A methionine on a strand of a peptidylprolyl isomerase from Emiliania huxleyi marked the middle of this binding site, with aromatic side chains on one side and acidic ones around the rim. The binder was a 63-residue helical minibinder. Structures and effects on binding were all computed, from a prediction model's assessment of the interface, and none was measured.

Target sequence: GLAFLEANAEAEGVVVLPSGLQYRALAHGGGETSPAVDSPIEVSWEGFTAAAFNATPRGAPFYSTYAGDGPMPLTPQEGVSAWEEALTLMGEGDRWELFVPAQLGYGEDGMEGVVEKGEALVYVLELAVIE

Starting binder: MKKKRRKVYNILRRFKNRKKRRLVASDFEEFLEIYKDELKDVSEEEVKKYFDEYMLVTGYYDD

This is the structural model for those sequences.
Amino acid sequence: GLAFLEANAEAEGVVVLPSGLQYRALAHGGGETSPAVDSPIEVSWEGFTAAAFNATPRGAPFYSTYAGDGPMPLTPQEGVSAWEEALTLMGEGDRWELFVPAQLGYGEDGMEGVVEKGEALVYVLELAVIE
Amino acid sequence: MKKKRRKVYNILRRFKNRKKRRLVASDFEEFLEIYKDELKDVSEEEVKKYFDEYMLVTGYYDD
């Protein structure tokens, strides 16, 4: 986990936030406002373990809205801490890669069947709609 | 389809607020039983899918 994030912090385009969350913007939607933590939004996303994201070829995401039922309705505060922080910084139509230390994701214990203890996560997160 | 997901998520928000501890996979059976009347128009397979999706987004709390 930490080795991945340390190396990734030096990658081109990556911004490291004070929380330890790292991101790289993939697309800008042109929106000038960001949602509040309790604002209803729709998000499209994929989740990867850091190991899967770094694999050659890249491993499968553990979840993808792009392969499923479309954008997910929620509020930023319902998501893991990394999502809450990122979504309130994003505008409608933005798509970011999030590089997430375990404490800002599912916690140091991880989530069985998804991510192991201490392993970092990578999300591709798109703020599709601010409702 | 989107309407059913929104419905299940709204019910899950109420369930999560009741529990005051982390949700775990075995909570699914209790969720179905408590809210069976509200969920009768959604197949159990779809309810399970949306339950699992919601847990991936909200995360687990470790007690």

The binder's first and third helices met over that methionine, target M72. Every mutation below was made in the binder, starting from the running best.

## Candidate 1: Y54F

Y54, in the third helix, hydrogen-bonded to target E78. Replacing it with phenylalanine left computed binding about level, and the starting design remained the running best. F54 lost the bond and only grazed target M72, suggesting that the hydroxyl contributed little.

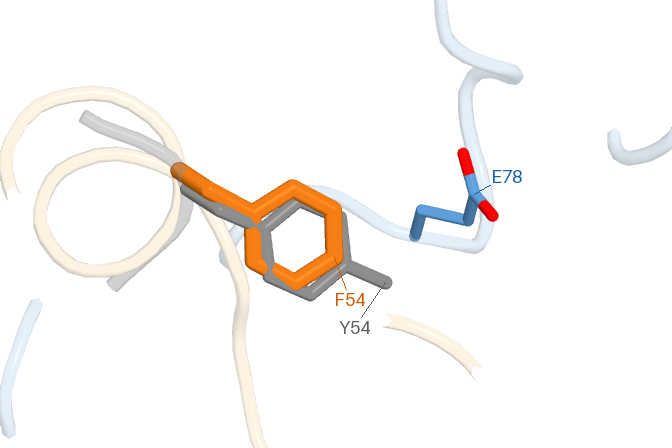
Y54F near target E78, with the old side chain gray, the new one orange and target residues blue. Here and below, any dashes link polar atoms that lie close in one sampled model; a bond that most other predictions lack is treated as absent in the text.

## Candidate 2: E53Q

E53, also in the third helix, hydrogen-bonded to target Y63 and lay against Y63 and M72. The glutamine version was comparable by the score and was not kept. Q53 lost M72 but preserved the Y63 contacts, so the negative charge was probably dispensable.

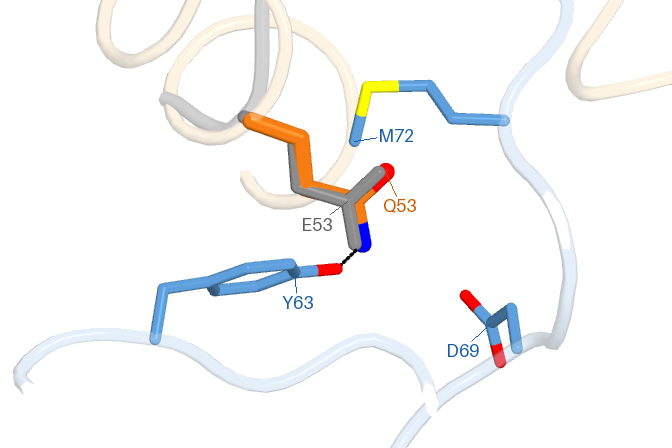
E53Q with target Y63, D69 and M72.

## Candidate 3: L56V

L56, in the third helix, rested on target F62 and Y63, while its backbone bonded to Y106. With valine, computed binding went down, and the mutation was dropped. V56 kept F62 and the backbone bond but traded Y63 for W45. Valine branches close to the backbone, which may have suited this helical position poorly.

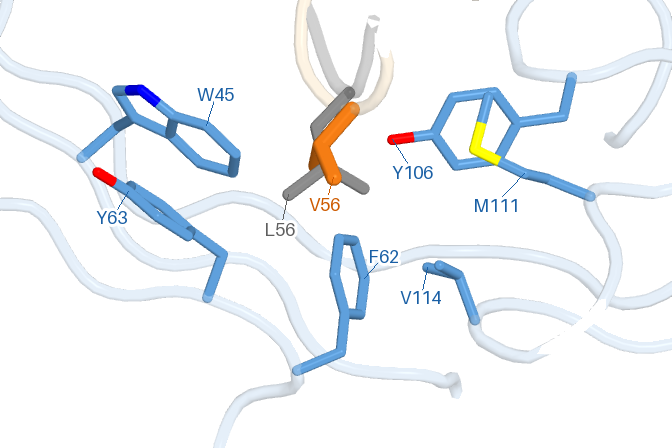
L56V among target W45, F62, Y63 and Y106.

## Candidate 4: R5N, Y54E, L56M

R5, in the first helix, lay across target D69, M72 and P73 and bonded to the backbone of G70 and P71. Y54 and L56 had their original partners. The combination was far inferior by the score and was discarded. No reliable pose emerged, leaving the cause open, although asparagine lacks arginine's reach and E54 could have repelled target E78.

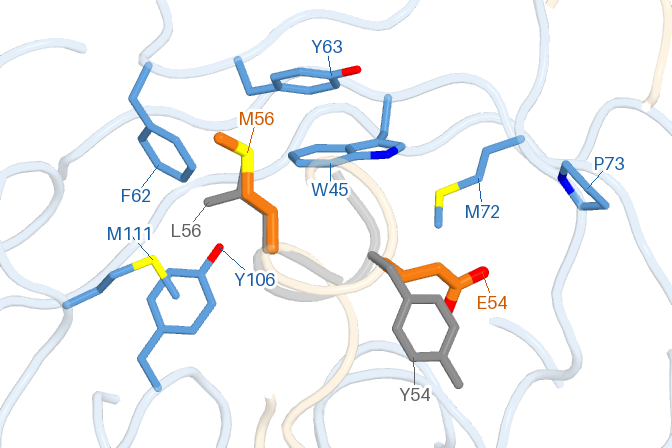
L56M and Y54E with target F62, Y63, M72 and P73.

## Candidate 5: V57A

V57, in the third helix, sat among target W45, M72, L74 and W83 and made a backbone bond with V80. Alanine was expected to enhance affinity, and this became the running best. A57 retained M72, W83 and the backbone bond, while binder K2 gained a salt bridge to target E42. Valine may have been too bulky for the helix to settle comfortably.

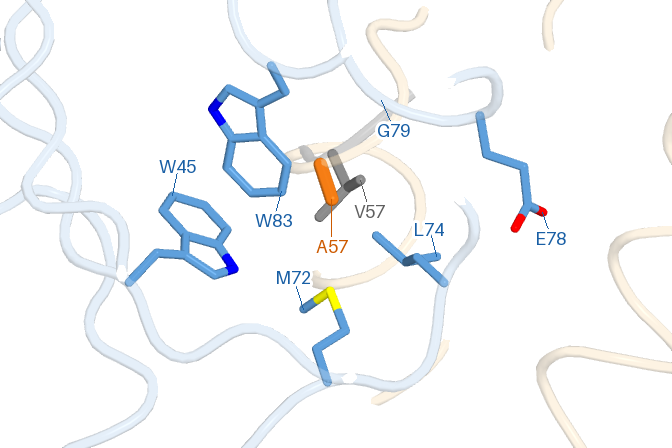
V57A with target W45, M72, L74 and W83.

## Candidate 6: Y9F, E53Y, Y54H, L56R

Y9, in the first helix, covered target M72, P73 and L74. E53 held Y63, Y54 touched L74 and E78, and L56 now contacted W45, F62, Y63 and V114. Computed binding fell sharply, and the running best stood. The model could not place this binder with confidence. A charged arginine in the aromatic patch was one plausible cause.

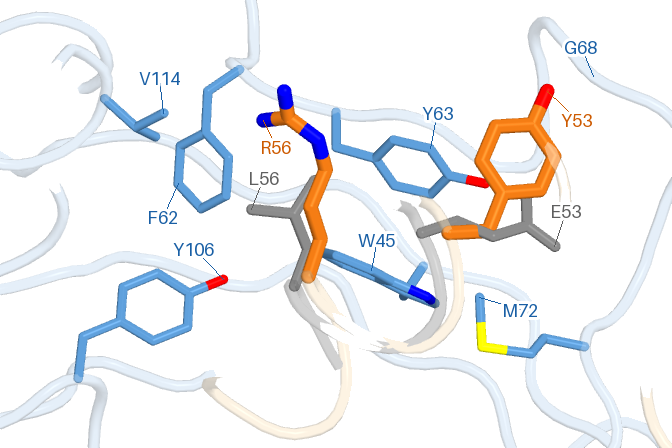
L56R and E53Y with target W45, F62, Y63 and M72.

## Candidate 7: R6Q, A57P, T58N, G59S

R6, in the first helix, formed salt bridges with target E42 and E131, and A57 adjoined M72 and W83. In the following loop, T58 touched target E78 and G59 brushed V80 and Y106. The set was expected to reduce affinity greatly and was rejected. Its pose was uncertain, but glutamine removed a positive charge, and proline could have distorted the helix end.

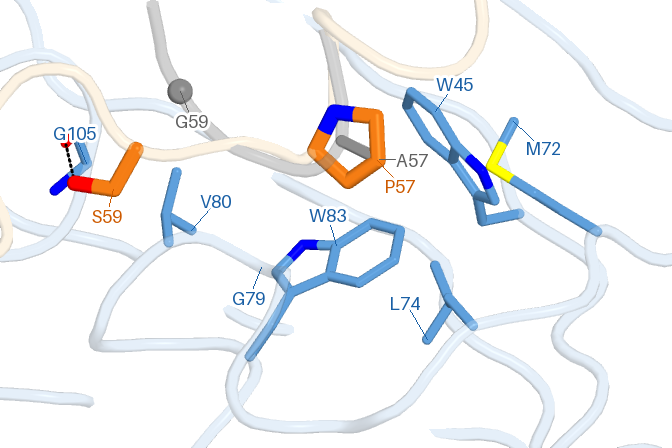
A57P and G59S with target M72, V80 and W83.

## Candidate 8: R22K, Y50W, Y60K

R22, in a loop, had no lasting target contact. Y50, in the third helix, hydrogen-bonded to target D69, and Y60, in the final loop, touched M111. Computed binding went up, and all three mutations were carried forward.

K22 reached the backbone of target Y106 and G110, and W50 kept the D69 bond. K60 formed a salt bridge with target E84, bonded to the Q77 backbone and lay against V80. Binder Y61 gained contacts with target G105, Y106 and G107, although the K2 salt bridge disappeared. Better anchoring of the loops probably helped, but the credit could not be divided.

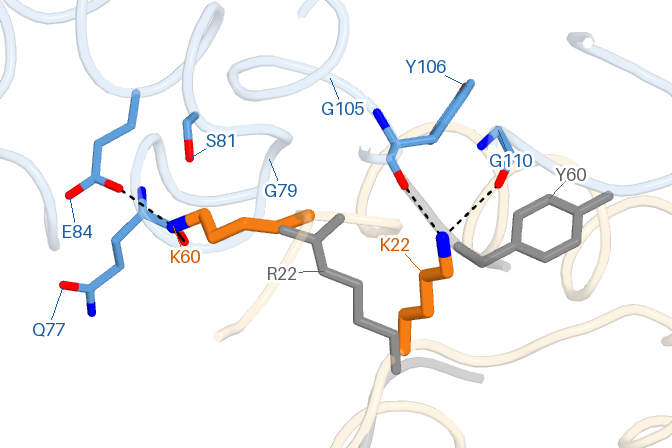
Y60K and R22K with target Q77, E84, Y106 and G110, the old binder overlaid on the new pose.

## Candidate 9: Y9I, I34L, K49R, Y61P

Y9 still covered target M72, P73 and L74, while I34, in the second helix, made no stable contact. K49, in the third helix, paired with target D69, and Y61 lay on Y106 and G107 with a backbone bond to G105. This candidate was superior by the score and became the running best.

I9 touched only target P73, L34 stayed off the interface, and R49 maintained the salt bridge. P61 lost the G105 bond but kept its packing, and K60 added a bond to the target G79 backbone. Proline may have stiffened the loop, though the contacts gave no clear explanation.

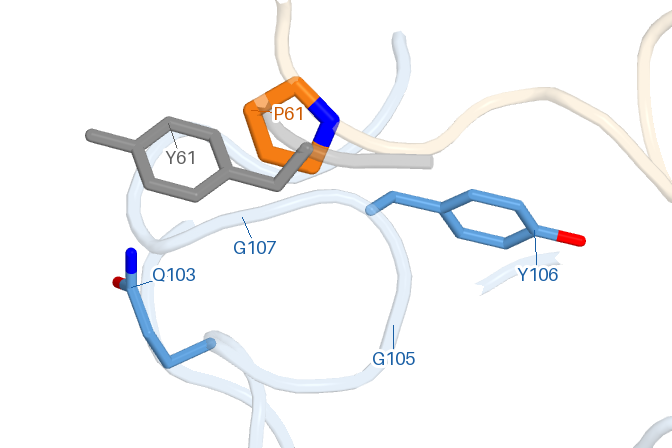
Y61P with target G105, Y106 and G107.

## Candidate 10: K60W

K60 linked the final loop to target Q77, G79, V80 and E84. Tryptophan was expected to reduce affinity, so lysine stayed. W60 found no stable partner, and neighboring P61 lost target Y106 and G107. A slender, positive side chain apparently suited these backbone oxygens and the nearby carboxylate better than a large ring did.

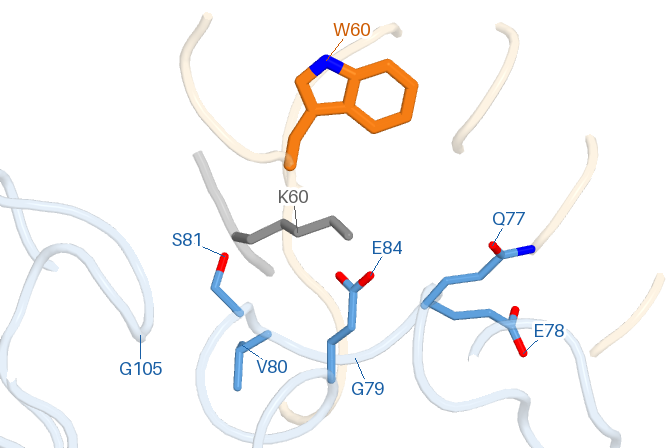
K60W with target Q77, G79, V80 and E84.

## Candidate 11: L56Q

L56 occupied the patch formed by target W45, F62, Y63 and V114. With glutamine, computed binding hardly moved, and leucine was retained. Q56 kept F62, V114 and the Y106 backbone bond, while binder M55 picked up target M111. Because Q56 also lost Y63, that loss alone seemed unlikely to explain the valine result. Shape near the backbone may have mattered more than hydrophobicity.

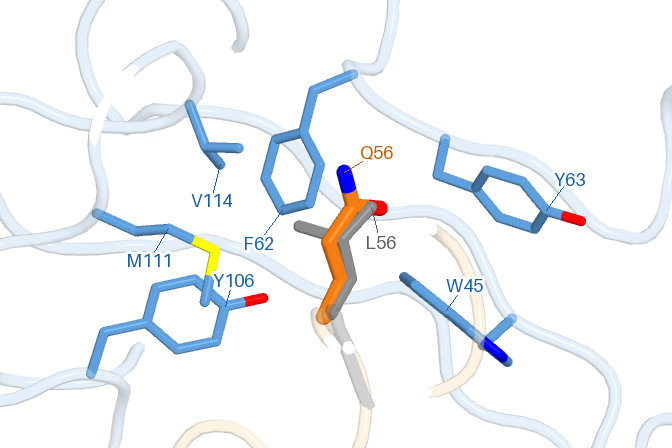
L56Q among target W45, F62, Y63 and V114.

## Candidate 12: R13F, T58K, P61Y

R13, in the first helix, formed a salt bridge with target E78, which T58 also touched. P61 rested on target Y106 and G107. The candidate was far inferior by the score and was set aside. No trustworthy pose was available to explain this, though phenylalanine could not have replaced the charge pairing.

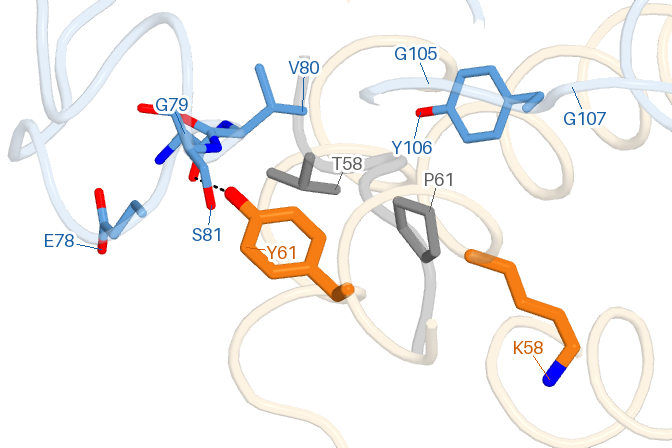
P61Y and T58K with target E78, Y106 and G107.

## Candidate 13: R13S, K22R, R49H, L56I

R13 and R49 paired with target E78 and D69, respectively. K22 skimmed target Y106 and G110, and L56 sat in the aromatic patch. Computed binding dropped steeply, leaving the running best unchanged. The binder's placement was unresolved. Losing the arginines at 13 and 49 may have hurt, as may isoleucine's valine-like branching.

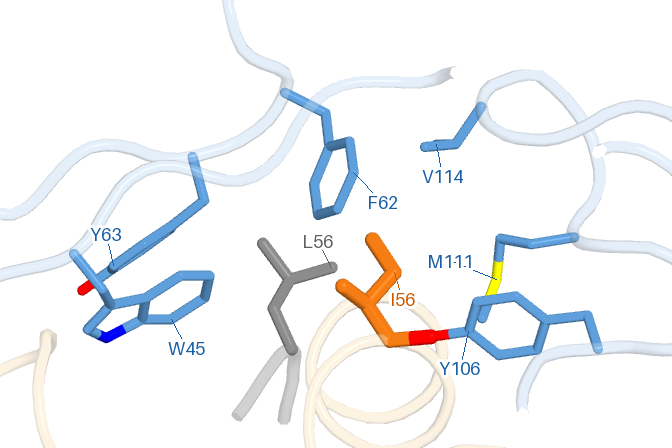
L56I among target W45, F62, Y63 and V114.

## Candidate 14: K2E, R49G, P61Y

K2, in the first helix, was again paired with target E42, while R49 paired with D69 and P61 lay on Y106 and G107. These mutations were expected to reduce affinity severely and were not adopted. E2 placed a negative charge beside target E42, G49 lost D69, and Y61 regained the G105 backbone bond. The charge changes were the likelier culprits, since an earlier running best had carried Y61.

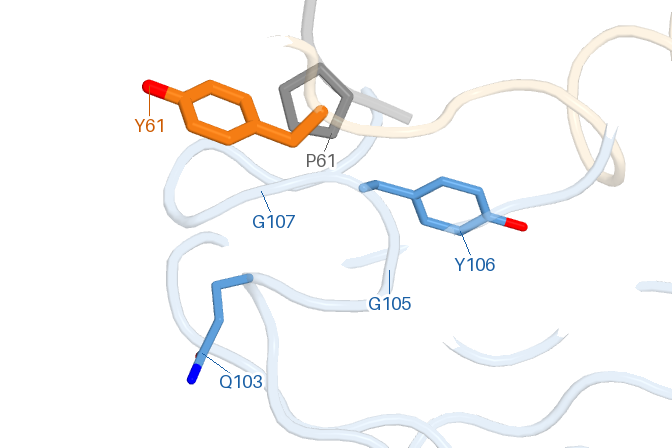
P61Y with target G105, Y106 and G107.

## Candidate 15: R5K, E53I, A57T, P61E

R5 bonded to the target backbone from D69 to P71, E53 held Y63, A57 adjoined M72 and W83, and P61 touched Y106 and G107. By the score the result was greatly inferior, and it was discarded. Without a dependable pose, no single cause could be assigned, though threonine restored valine-like bulk at 57.

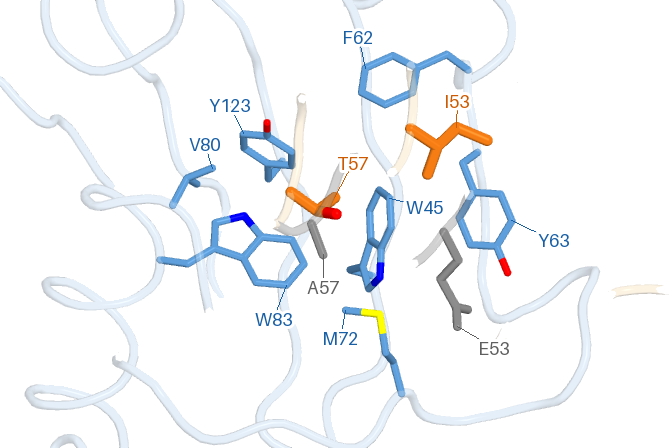
A57T and E53I with target Y63, M72 and W83.

## Candidate 16: R5N, R6Y, Y54R

R5 spanned target D69 to P73, R6 paired with E42 and E131, and Y54 now rested on M72. Computed binding went down, and the mutations were not kept. N5 lost steady contact, and Y6 replaced the salt bridges with hydrogen bonds. R54 gained a salt bridge to target E78 and a bond to the P73 backbone, which apparently did not offset the losses.

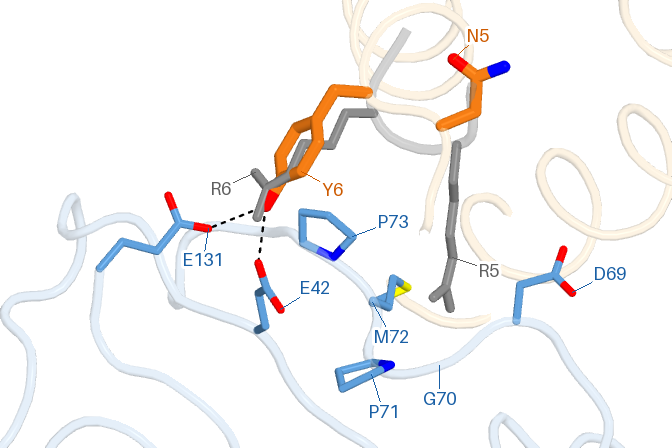
R5N and R6Y with target E42, D69, P73 and E131.

## What the predictions favored

The overall best was candidate 9, carrying Y9I, R22K, I34L, K49R, Y50W, V57A, Y60K and Y61P. It was far superior to the start by the score, with a confidently predicted interface.

Final binder: MKKKRRKVINILRRFKNRKKRKLVASDFEEFLELYKDELKDVSEEEVKRWFDEYMLATGKPDD

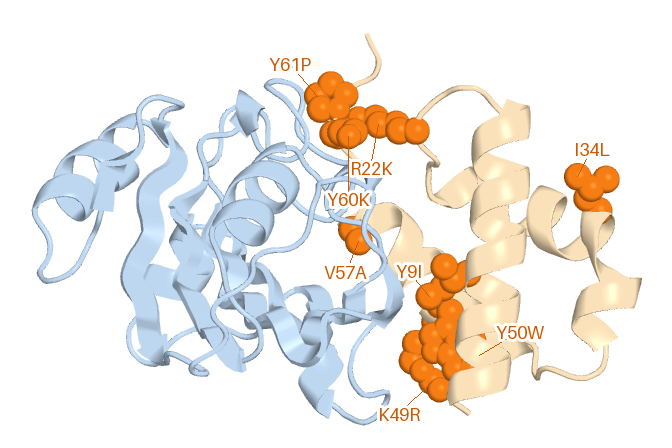
The final complex, with the target pale blue, the binder pale orange and side chains that differ from the start as orange spheres.

At the center, the predictions favored a small side chain at binder position 57, against target M72 and W83. Position 56, beside target F62, accepted leucine or glutamine. Binder positions 53 and 54 tolerated conservative changes in the starting design.

Around the rim, they favored positive binder residues: K2 and R6 near target E42, R6 also near E131, R13 at E78, R49 at D69 and K60 at E84, with R5 along the D69 to P73 stretch. Among these, only K60 was tested alone.

The predictions argued against valine at 56 or 57 and tryptophan at 60. Less certainly, because those mutations came in groups, they also disfavored removing or reversing the positive charges facing the target's acidic rim.